Designing an Antibody Fv Against SpoVG

A site that mixes charged and oily side chains poses a chemical problem: a binder must cover the nonpolar surface without stripping water from charges that it cannot pair. The site considered here, on septation protein SpoVG from Mycoplasmatota, was of this kind, with lysines and glutamates lying among phenylalanines, valines and methionines.

The target sequence was: MNVTGVKVYKIEGKDKLRATATITFDNAFMVHGLKVIEGEEGLFVVMPAVKKNGMFKDIAHPVTSEMRNEIVTAVLEEFQKL

The starting Fv was: VH: EVQLQQSGAELVKPGASVKISCKASGYTFTDYNINWVKQSRGKSLEWIGYIDPDSGDTNYNQRFKGKATLTVDKSSSTAYIQLNSLTSEDSAVYYCARLLEPYIHIFAYWGQGTSVTVSS VL: DIVMTQTTSSLSASLGDRVTISCRASQDLYRDLNWYQQKPDGTVKLLLYYADRLRSGVPSRFSGSGSGTDYSLTISNLEPEDIATYYCQQYRNDRWTFGGGTKLEIK

The predicted pose of the binder on its target:
Amino acid sequence: MNVTGVKVYKIEGKDKLRATATITFDNAFMVHGLKVIEGEEGLFVVMPAVKKNGMFKDIAHPVTSEMRNEIVTAVLEEFQKL
Amino acid sequence: EVQLQQSGAELVKPGASVKISCKASGYTFTDYNINWVKQSRGKSLEWIGYIDPDSGDTNYNQRFKGKATLTVDKSSSTAYIQLNSLTSEDSAVYYCARLLEPYIHIFAYWGQGTSVTVSS
Amino acid sequence: DIVMTQTTSSLSASLGDRVTISCRASQDLYRDLNWYQQKPDGTVKLLLYYADRLRSGVPSRFSGSGSGTDYSLTISNLEPEDIATYYCQQYRNDRWTFGGGTKLEIK
């Protein structure tokens, strides 16, 4: 299962949110709602989540380090081109 | 220079209440949840609950429902925990902690801890 | 609740040693696991998150590994400031639980 497409949409704002992203797996499955956050540890790629009781809970996420690294790298590389 | 500064040690009688403060500095207070953690002597850390300082929304560990009340004062960037009906089992060190990021469920910054001693 | 188990409550080692501290979860964490250091004065610091990600400012002699239910913290080349109690903690769900801690002593 591989990332085969990434779209990143920059967001202007005064908070830490810098972009949203959409990823496509194997040219077959698309996941929306990833975020690029500028934090104290650098840029973070956050998985799609909903806010419940004041806390964000992921609705889609990788379950291996390899898949997480592939997603994060793809999103951040695309973000840097903007 | 994110800092969480907690109020000083408390020595209280059984049945009383205590309110511990956690003053935040070095960041935008309303952007991050504040968590509270208890450590009894010789025991591990227990999560008590969190508060979203922007909305006032709270979520409590069921073991602390009715025991703890979490509040914030946005104007002073201060979070509070109130502990009611104190018993010797409430004697512990209480920590506040801030998340690493709003979307990252990791306790990255910790207050220095506040010792509460309930004397019989 | 997810039960976090650190079976070794106390561990002695010499300066310069390599030490491994184990943590086991009652269910798969999908690597949503943190390591904390608590110094004798009570100060708590985050060392690692997502099982193996080193927090900024933490010395590279600290490392993490594991997946599923079994995780470990490794400290290479022990230094005197590493005298502390080490806690694992899961953040798989919103009912965060901690291991019982492993106290590291230097002989």
């Amino acid at each position: 299962m591989n990332v085969t497409g990434v779209k990143v949409y920059k967001i202007e704002g005064k908070d830490k949110l810098r972009a949203t992203a959409t990823i496509t797996f194997d040219n077959a499955f698309m996941v929306h709602g990833l975020k690029v956050i500028e934090g104290e540890e650098g840029l973070f790629v956050v998985m799609p989540a909903v806010k419940k009781n004041g806390m964000f809970k992921d609705i889609a996420h990788p379950v291996t380090s390899e898949m997480r690294n592939e997603i994060v790298t793809a999103v951040l590389e695309e973000f840097q081109k903007l | 220079e994110v800092q969480l500064q907690q109020s000083g040690a408390e020595l209280v009688k059984p049945g009383a209440s205590v309110k511990i403060s956690c003053k935040a500095s070095g960041y935008t207070f309303t952007d991050y949840n504040i968590n509270w953690v208890k450590q009894s002597r010789g025991k591990s850390l227990e999560w008590i609950g969190y508060i979203d300082p922007d909305s006032g929304d709270t979520n409590y560990n069921q073991r602390f429902k009715g025991k703890a009340t979490l509040t914030v004062d946005k104007s002073s960037s201060t979070a509070y925990i109130q502990l009611n009906s104190l018993t010797s089992e409430d004697s512990a060190v209480y920590y506040c902690a801030r998340l690493l990021e709003p979307y990252i469920h990791i306790f990255a910054y910790w207050g220095q801890g506040t010792s509460v001693t309930v004397s019989s | 609740d997810i039960v976090m188990t650190q079976t070794t409550s106390s561990l002695s080692a010499s300066l310069g040693d390599r030490v491994t501290i184990s943590c086991r979860a009652s269910q798969d964490l999908y690597r949503d696991l943190n390591w904390y250091q608590q110094k004798p004065d009570g100060t708590v610091k985050l060392l690692l998150y997502y099982a193996d990600r080193l927090r900024s400012g933490v010395p590279s002699r600290f490392s993490g590994s594991g997946s599923g239910t079994d995780y470990s913290l490794t400290i290479s080349n022990l230094e005197p400031e590493d005298i502390a109690t080490y806690y694992c903690q899961q953040y798989r769900n919103d009912r965060w639980t901690f291991g019982g801690g492993t106290k590291l002593e230097i002989k």

Binder residues are marked HC (heavy chain) or LC (light chain), and unmarked residues belong to the target. Numbering runs sequentially along each chain and follows no antibody scheme. All structures and outcomes were computed, and none was confirmed by experiment. Each candidate was made from the running best, initially the starting Fv.

The first candidate carried HC His105Ile. The histidine lay against target Met55 and Phe56 and hydrogen-bonded to the Phe56 backbone. The variant was expected to show weaker binding than the running best and was dropped. It could not be placed reliably on the target, but isoleucine has no side-chain group to make that hydrogen bond, which may explain the loss.

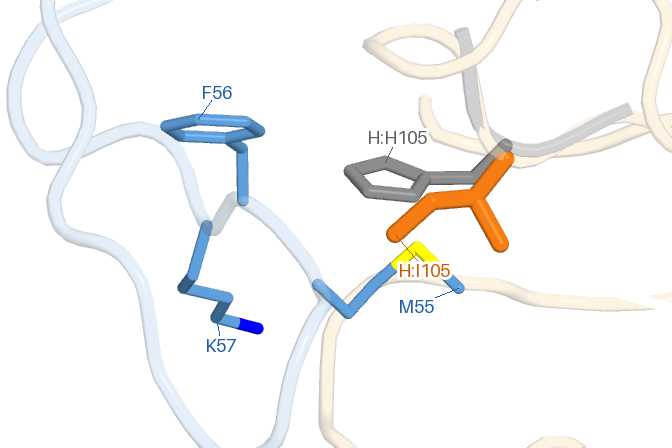
HC His105Ile with target Met55, Phe56 and Lys57, showing the old side chain in gray, the new one in orange and target residues in blue. The close-ups each come from a single predicted structure, whose polar contacts are dashed; the text goes by what most predictions agree on, which may be fewer bonds.

HC Tyr32Gln and HC Arg98Asp were tried together. The tyrosine hydrogen-bonded to target Lys16, and the arginine formed a salt bridge with Glu40. The binder bearing both was predicted to engage the target far less tightly and was discarded. Its pose was uncertain. An aspartate facing Glu40 would plausibly be repelled, although either substitution could have been responsible.

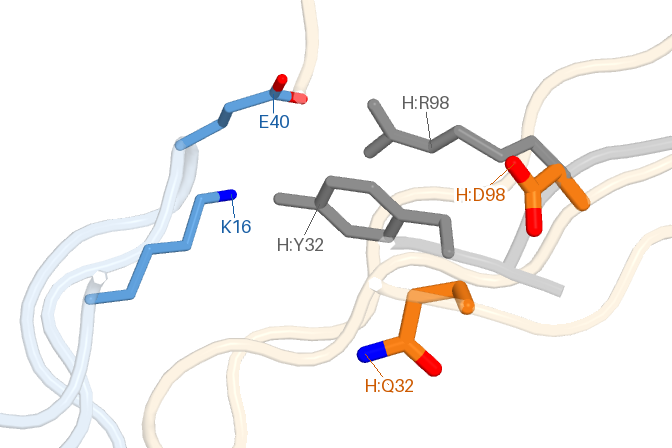
HC Tyr32Gln and HC Arg98Asp, overlaid on the earlier design's pose, with target Lys16 and Glu40.

The next candidate combined HC Arg98Lys, HC Leu100Asn, LC Arg31Gln and LC Arg53Thr. In that order, the old residues paired with target Glu40, rested on Glu41 and Phe44, hydrogen-bonded to Ser65, and grazed Arg68 and Asn69. The set left the predicted interaction about the same and was not kept. The lysine and threonine made no lasting contact and the asparagine only brushed the target, while the glutamine kept the Ser65 bond and touched Val63. Gains elsewhere, including HC Pro102 against Phe56, may have offset the losses.

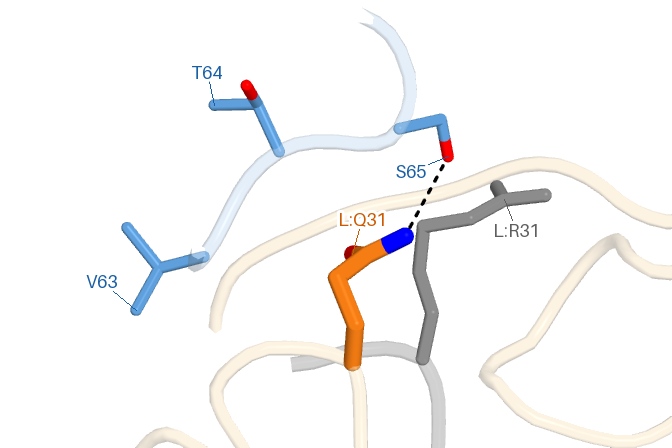
LC Arg31Gln with target Val63, Thr64 and Ser65.

HC Asp52Tyr replaced an aspartate that formed a salt bridge with target Lys51 and sat against Gly54. Set against the running best, its computed binding was far inferior, and the aspartate stayed. No dependable pose emerged. Tyrosine probably gave up the charge pair while crowding a close approach to the target loop.

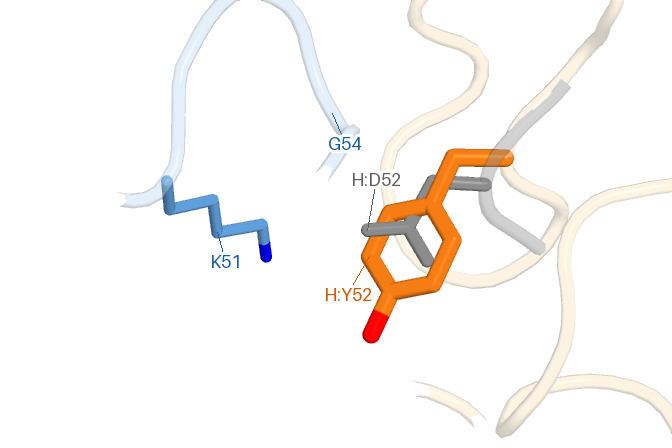
HC Asp52Tyr with target Lys51 and Gly54.

HC Asp57Asn was paired with HC Glu101Lys. The aspartate only skimmed target Asn53 and Gly54, whereas the glutamate formed a salt bridge with Lys16, hydrogen-bonded to the Glu40 backbone and touched Gly39 and Phe44. The variant was expected to bind much more weakly and was dropped. Its placement was unresolved. Charge reversal beside Lys16 seemed the likelier cause, but was not tested alone.

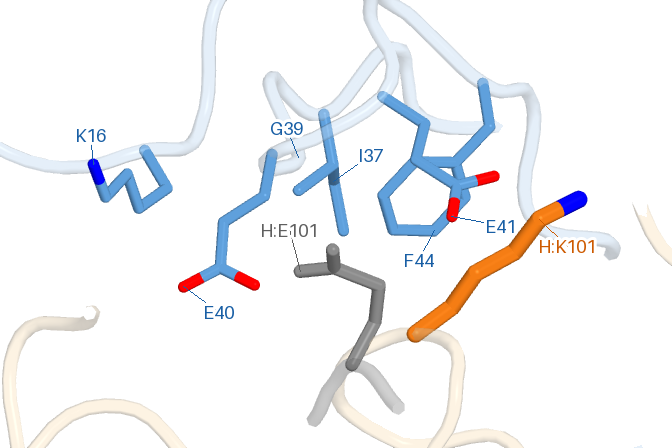
HC Glu101Lys with target Lys16, Gly39, Glu40 and Phe44.

LC Ser56His altered a residue whose backbone hydrogen-bonded to target Glu41. This binder was modelled as engaging the target about as tightly as the running best, which was retained. The bond survived, as main-chain bonds often do when a side chain changes. The histidine added packing against Glu41, perhaps balanced by the loss of packing between HC Tyr109 and Glu40.

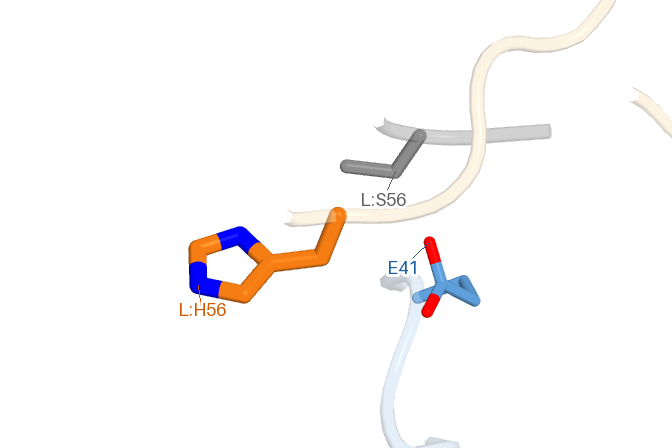
LC Ser56His with target Glu41.

HC Tyr103Glu exchanged a ring that lay across target Lys35, Ile37, Val46 and Phe56. The substitution strengthened the predicted interaction, and this candidate became the running best. The glutamate kept only the Phe56 contact, while HC Glu101 reached Ile37 and LC Ser56 gained a hydrogen bond to Glu41. An acid may have suited the nearby target lysines, but it formed no salt bridge at this stage, so the contacts explained the gain only partly.

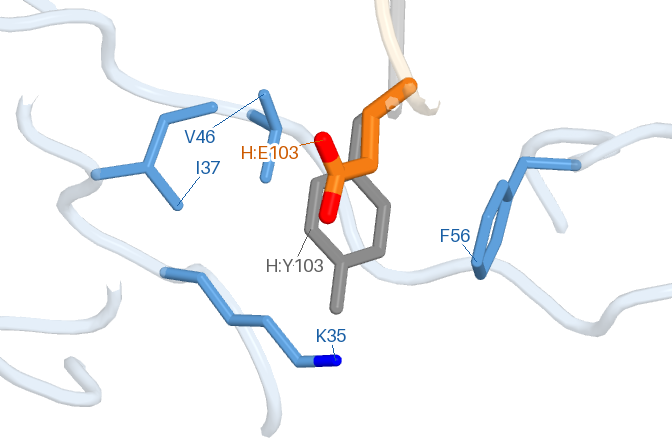
HC Tyr103Glu with target Lys35, Ile37, Val46 and Phe56.

HC Glu101Ser shortened the side chain that paired with target Lys16, bonded to the Glu40 backbone and now touched Ile37, Gly39 and Phe44. Compared with the running best, its predicted binding was inferior, and it was set aside. The serine scarcely reached Ile37, and the binder shifted, making some new contacts but separating HC Tyr32 from Lys16 and HC Asp52 from Lys51. The glutamate therefore appeared to help hold the whole binder in position.

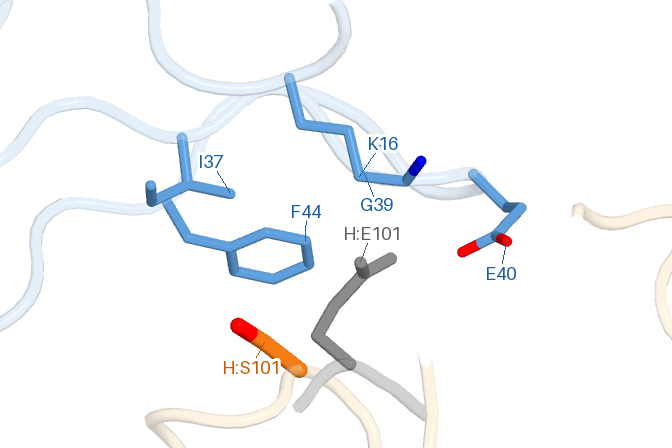
HC Glu101Ser with target Lys16, Ile37, Gly39, Glu40 and Phe44.

LC Leu33Pro and LC Asp52Ser changed residues with no persistent target contact. The variant was expected to show stronger binding, and both substitutions were carried forward. Neither new residue made steady contact either. However, HC Glu103 gained a salt bridge with target Lys16, the LC Leu29 backbone bonded to Ser65, and LC Tyr30 met His61, while the losses included a salt bridge between LC Asp32 and Arg68. The effect was presumably indirect, perhaps through reshaped light-chain loops.

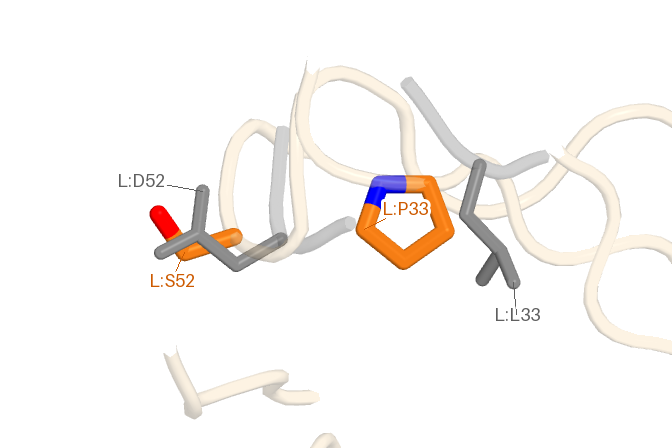
LC Leu33Pro and LC Asp52Ser, with no target residue near enough to be drawn.

HC Asn33Glu came with HC Pro102Ser. The asparagine hydrogen-bonded to the backbone of target Gly54, and the proline rested on Phe56. The binder bearing them was predicted to hold the target far less tightly and was discarded. The glutamate touched Met55 without the backbone bond, the serine still met Phe56, and LC Arg31 came near the like charge of Arg68. The lost bond, that repulsion or a loop loosened by removing proline could each have contributed.

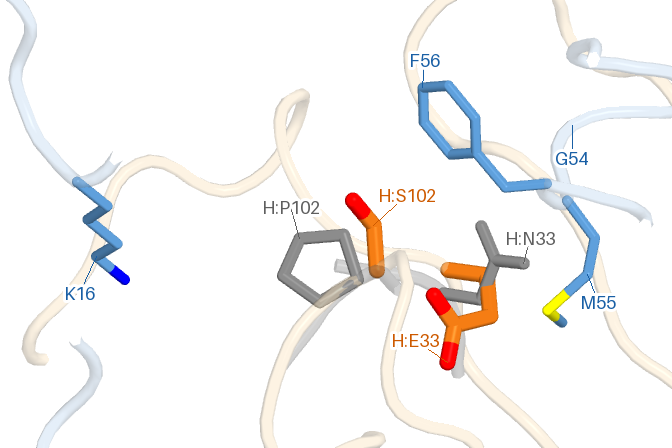
HC Asn33Glu and HC Pro102Ser with target Lys16, Gly54, Met55 and Phe56.

HC Asp57Thr and HC Glu103Phe followed. The aspartate lay against target Asn53, while the glutamate paired with Lys16 and touched Val46 and Phe56. Together the substitutions weakened the modelled interaction and were not kept. The threonine added contact with Gly54 and the phenylalanine covered Ile37, Val46 and Phe56, but the salt bridge was gone. Taken with the earlier replacement of tyrosine, this suggested that charge was worth more than an aromatic ring at HC position 103.

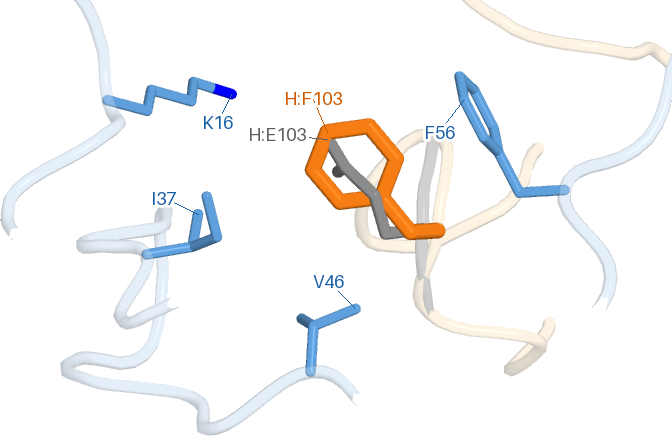
HC Glu103Phe with target Lys16, Ile37, Val46 and Phe56.

Another candidate joined HC Asn33Ile, HC Pro102Gln, HC Glu103Phe and HC Tyr109Arg. The old residues respectively bonded to the target Gly54 backbone, touched Phe56, paired with Lys16 and hydrogen-bonded to Glu40. Its computed binding was inferior to that of the running best, which stood. The arginine formed a salt bridge with Glu40, the isoleucine met Met55 and the phenylalanine again reached Ile37, but the glutamine hardly touched Phe56. Losing the Gly54 bond and the Lys16 pairing may have outweighed the gains.

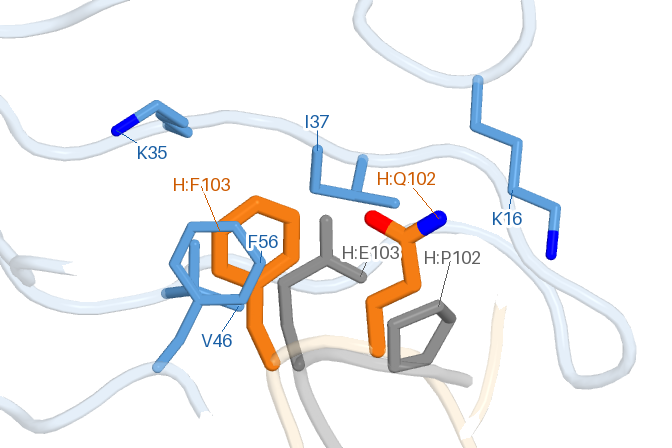
HC Glu103Phe and HC Pro102Gln with target Lys16, Lys35, Ile37, Val46 and Phe56.

HC Tyr50Ile was combined with LC Asp28Asn, LC Tyr30Trp and LC Ser56Asn. HC Tyr50 bonded to the target Asn53 backbone and touched Met55, LC Asp28 had no steady partner, LC Tyr30 lay along His61 to Thr64, and LC Ser56 bonded to Glu41. The variant was expected to bind more strongly and became the running best. The tryptophan kept the old packing, extended it to Met47, Asp58 and Arg68, and hydrogen-bonded to His61. LC Asn56 added a bond to the Glu40 backbone, HC Ile50 retained only Met55, and LC Asn28 remained unengaged. Meanwhile HC Glu103 switched from Lys16 to Lys35. The larger ring and added hydrogen bonds were plausible causes, although no substitution was isolated.

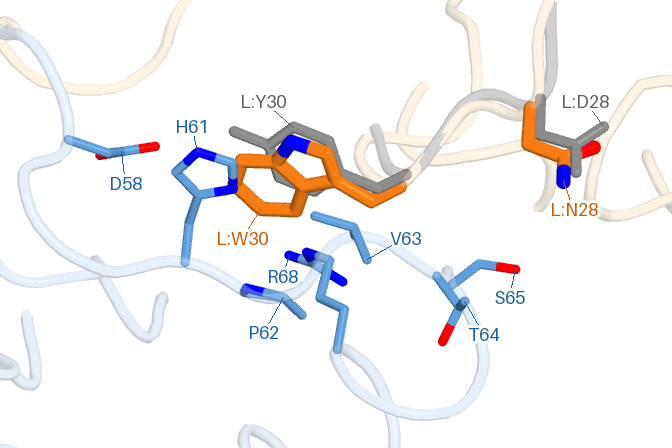
LC Tyr30Trp and LC Asp28Asn with target Asp58, His61 to Ser65, and Arg68.

HC Ile50Val and LC Arg55Gln replaced an isoleucine touching target Met55 and an arginine paired with Glu41. The resulting binder was predicted to engage the target less tightly and was dropped. The valine still met Met55, whereas the glutamine made only glancing contact with Glu41, so the lost salt bridge was the more probable cause.

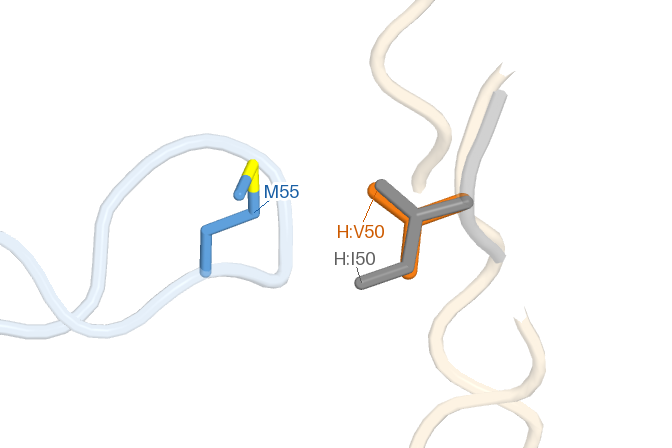
HC Ile50Val with target Met55.

LC Arg31Tyr replaced an arginine that by then formed a salt bridge with target Asp58. It left the predicted interaction essentially unchanged and was not adopted. The tyrosine hydrogen-bonded to Asp58 and Arg68, and its loop neighbours gained bonds, but LC Trp30 lost contact with Met47, Pro62 and Thr64. These changes apparently cancelled.

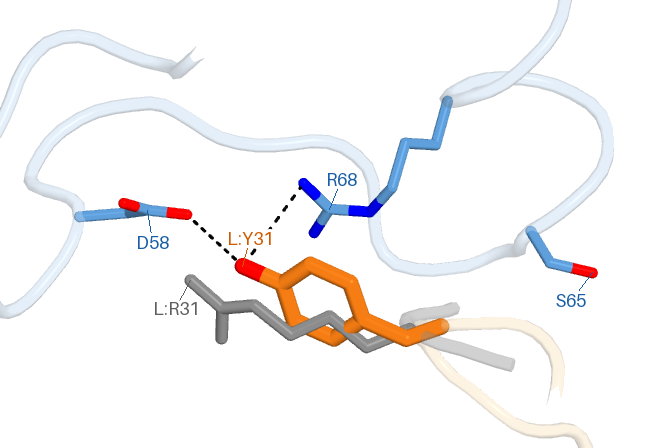
LC Arg31Tyr with target Asp58, Ser65 and Arg68.

The best design overall carried HC Tyr50Ile, HC Tyr103Glu, LC Asp28Asn, LC Tyr30Trp, LC Leu33Pro, LC Asp52Ser and LC Ser56Asn. Its interface was modelled with confidence, and its predicted binding was far better than that of the starting Fv.

Its sequence was: VH: EVQLQQSGAELVKPGASVKISCKASGYTFTDYNINWVKQSRGKSLEWIGIIDPDSGDTNYNQRFKGKATLTVDKSSSTAYIQLNSLTSEDSAVYYCARLLEPEIHIFAYWGQGTSVTVSS VL: DIVMTQTTSSLSASLGDRVTISCRASQNLWRDPNWYQQKPDGTVKLLLYYASRLRNGVPSRFSGSGSGTDYSLTISNLEPEDIATYYCQQYRNDRWTFGGGTKLEIK

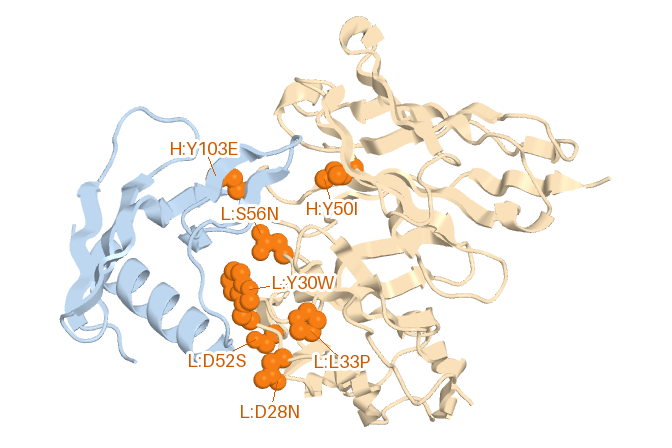
The final complex, with the target in pale blue, the binder in pale orange and side chains that differ from the start as orange spheres.

The predictions favored a binder that met this target's charges with opposite ones: acids at HC positions 52, 101 and 103 for target Lys51, Lys16 and Lys35, and LC Arg55 for Glu41. They also favored polar side chains able to bond to the target backbone, notably HC His105 and, on evidence from combined substitutions, HC Asn33 and LC Asn56. Nonpolar cover came from HC Leu100 and HC Ile104 on Phe44, HC Ile50 and LC Trp96 on Met55, and the broad ring of LC Trp30 along His61 to Thor64. LC position 31 tolerated other hydrogen-bonding side chains. The predictions argued against a bulky ring at HC position 52, a short or positive residue at HC position 101, an acid facing Glu40, and trading a salt bridge or backbone hydrogen bond for nonpolar contact alone.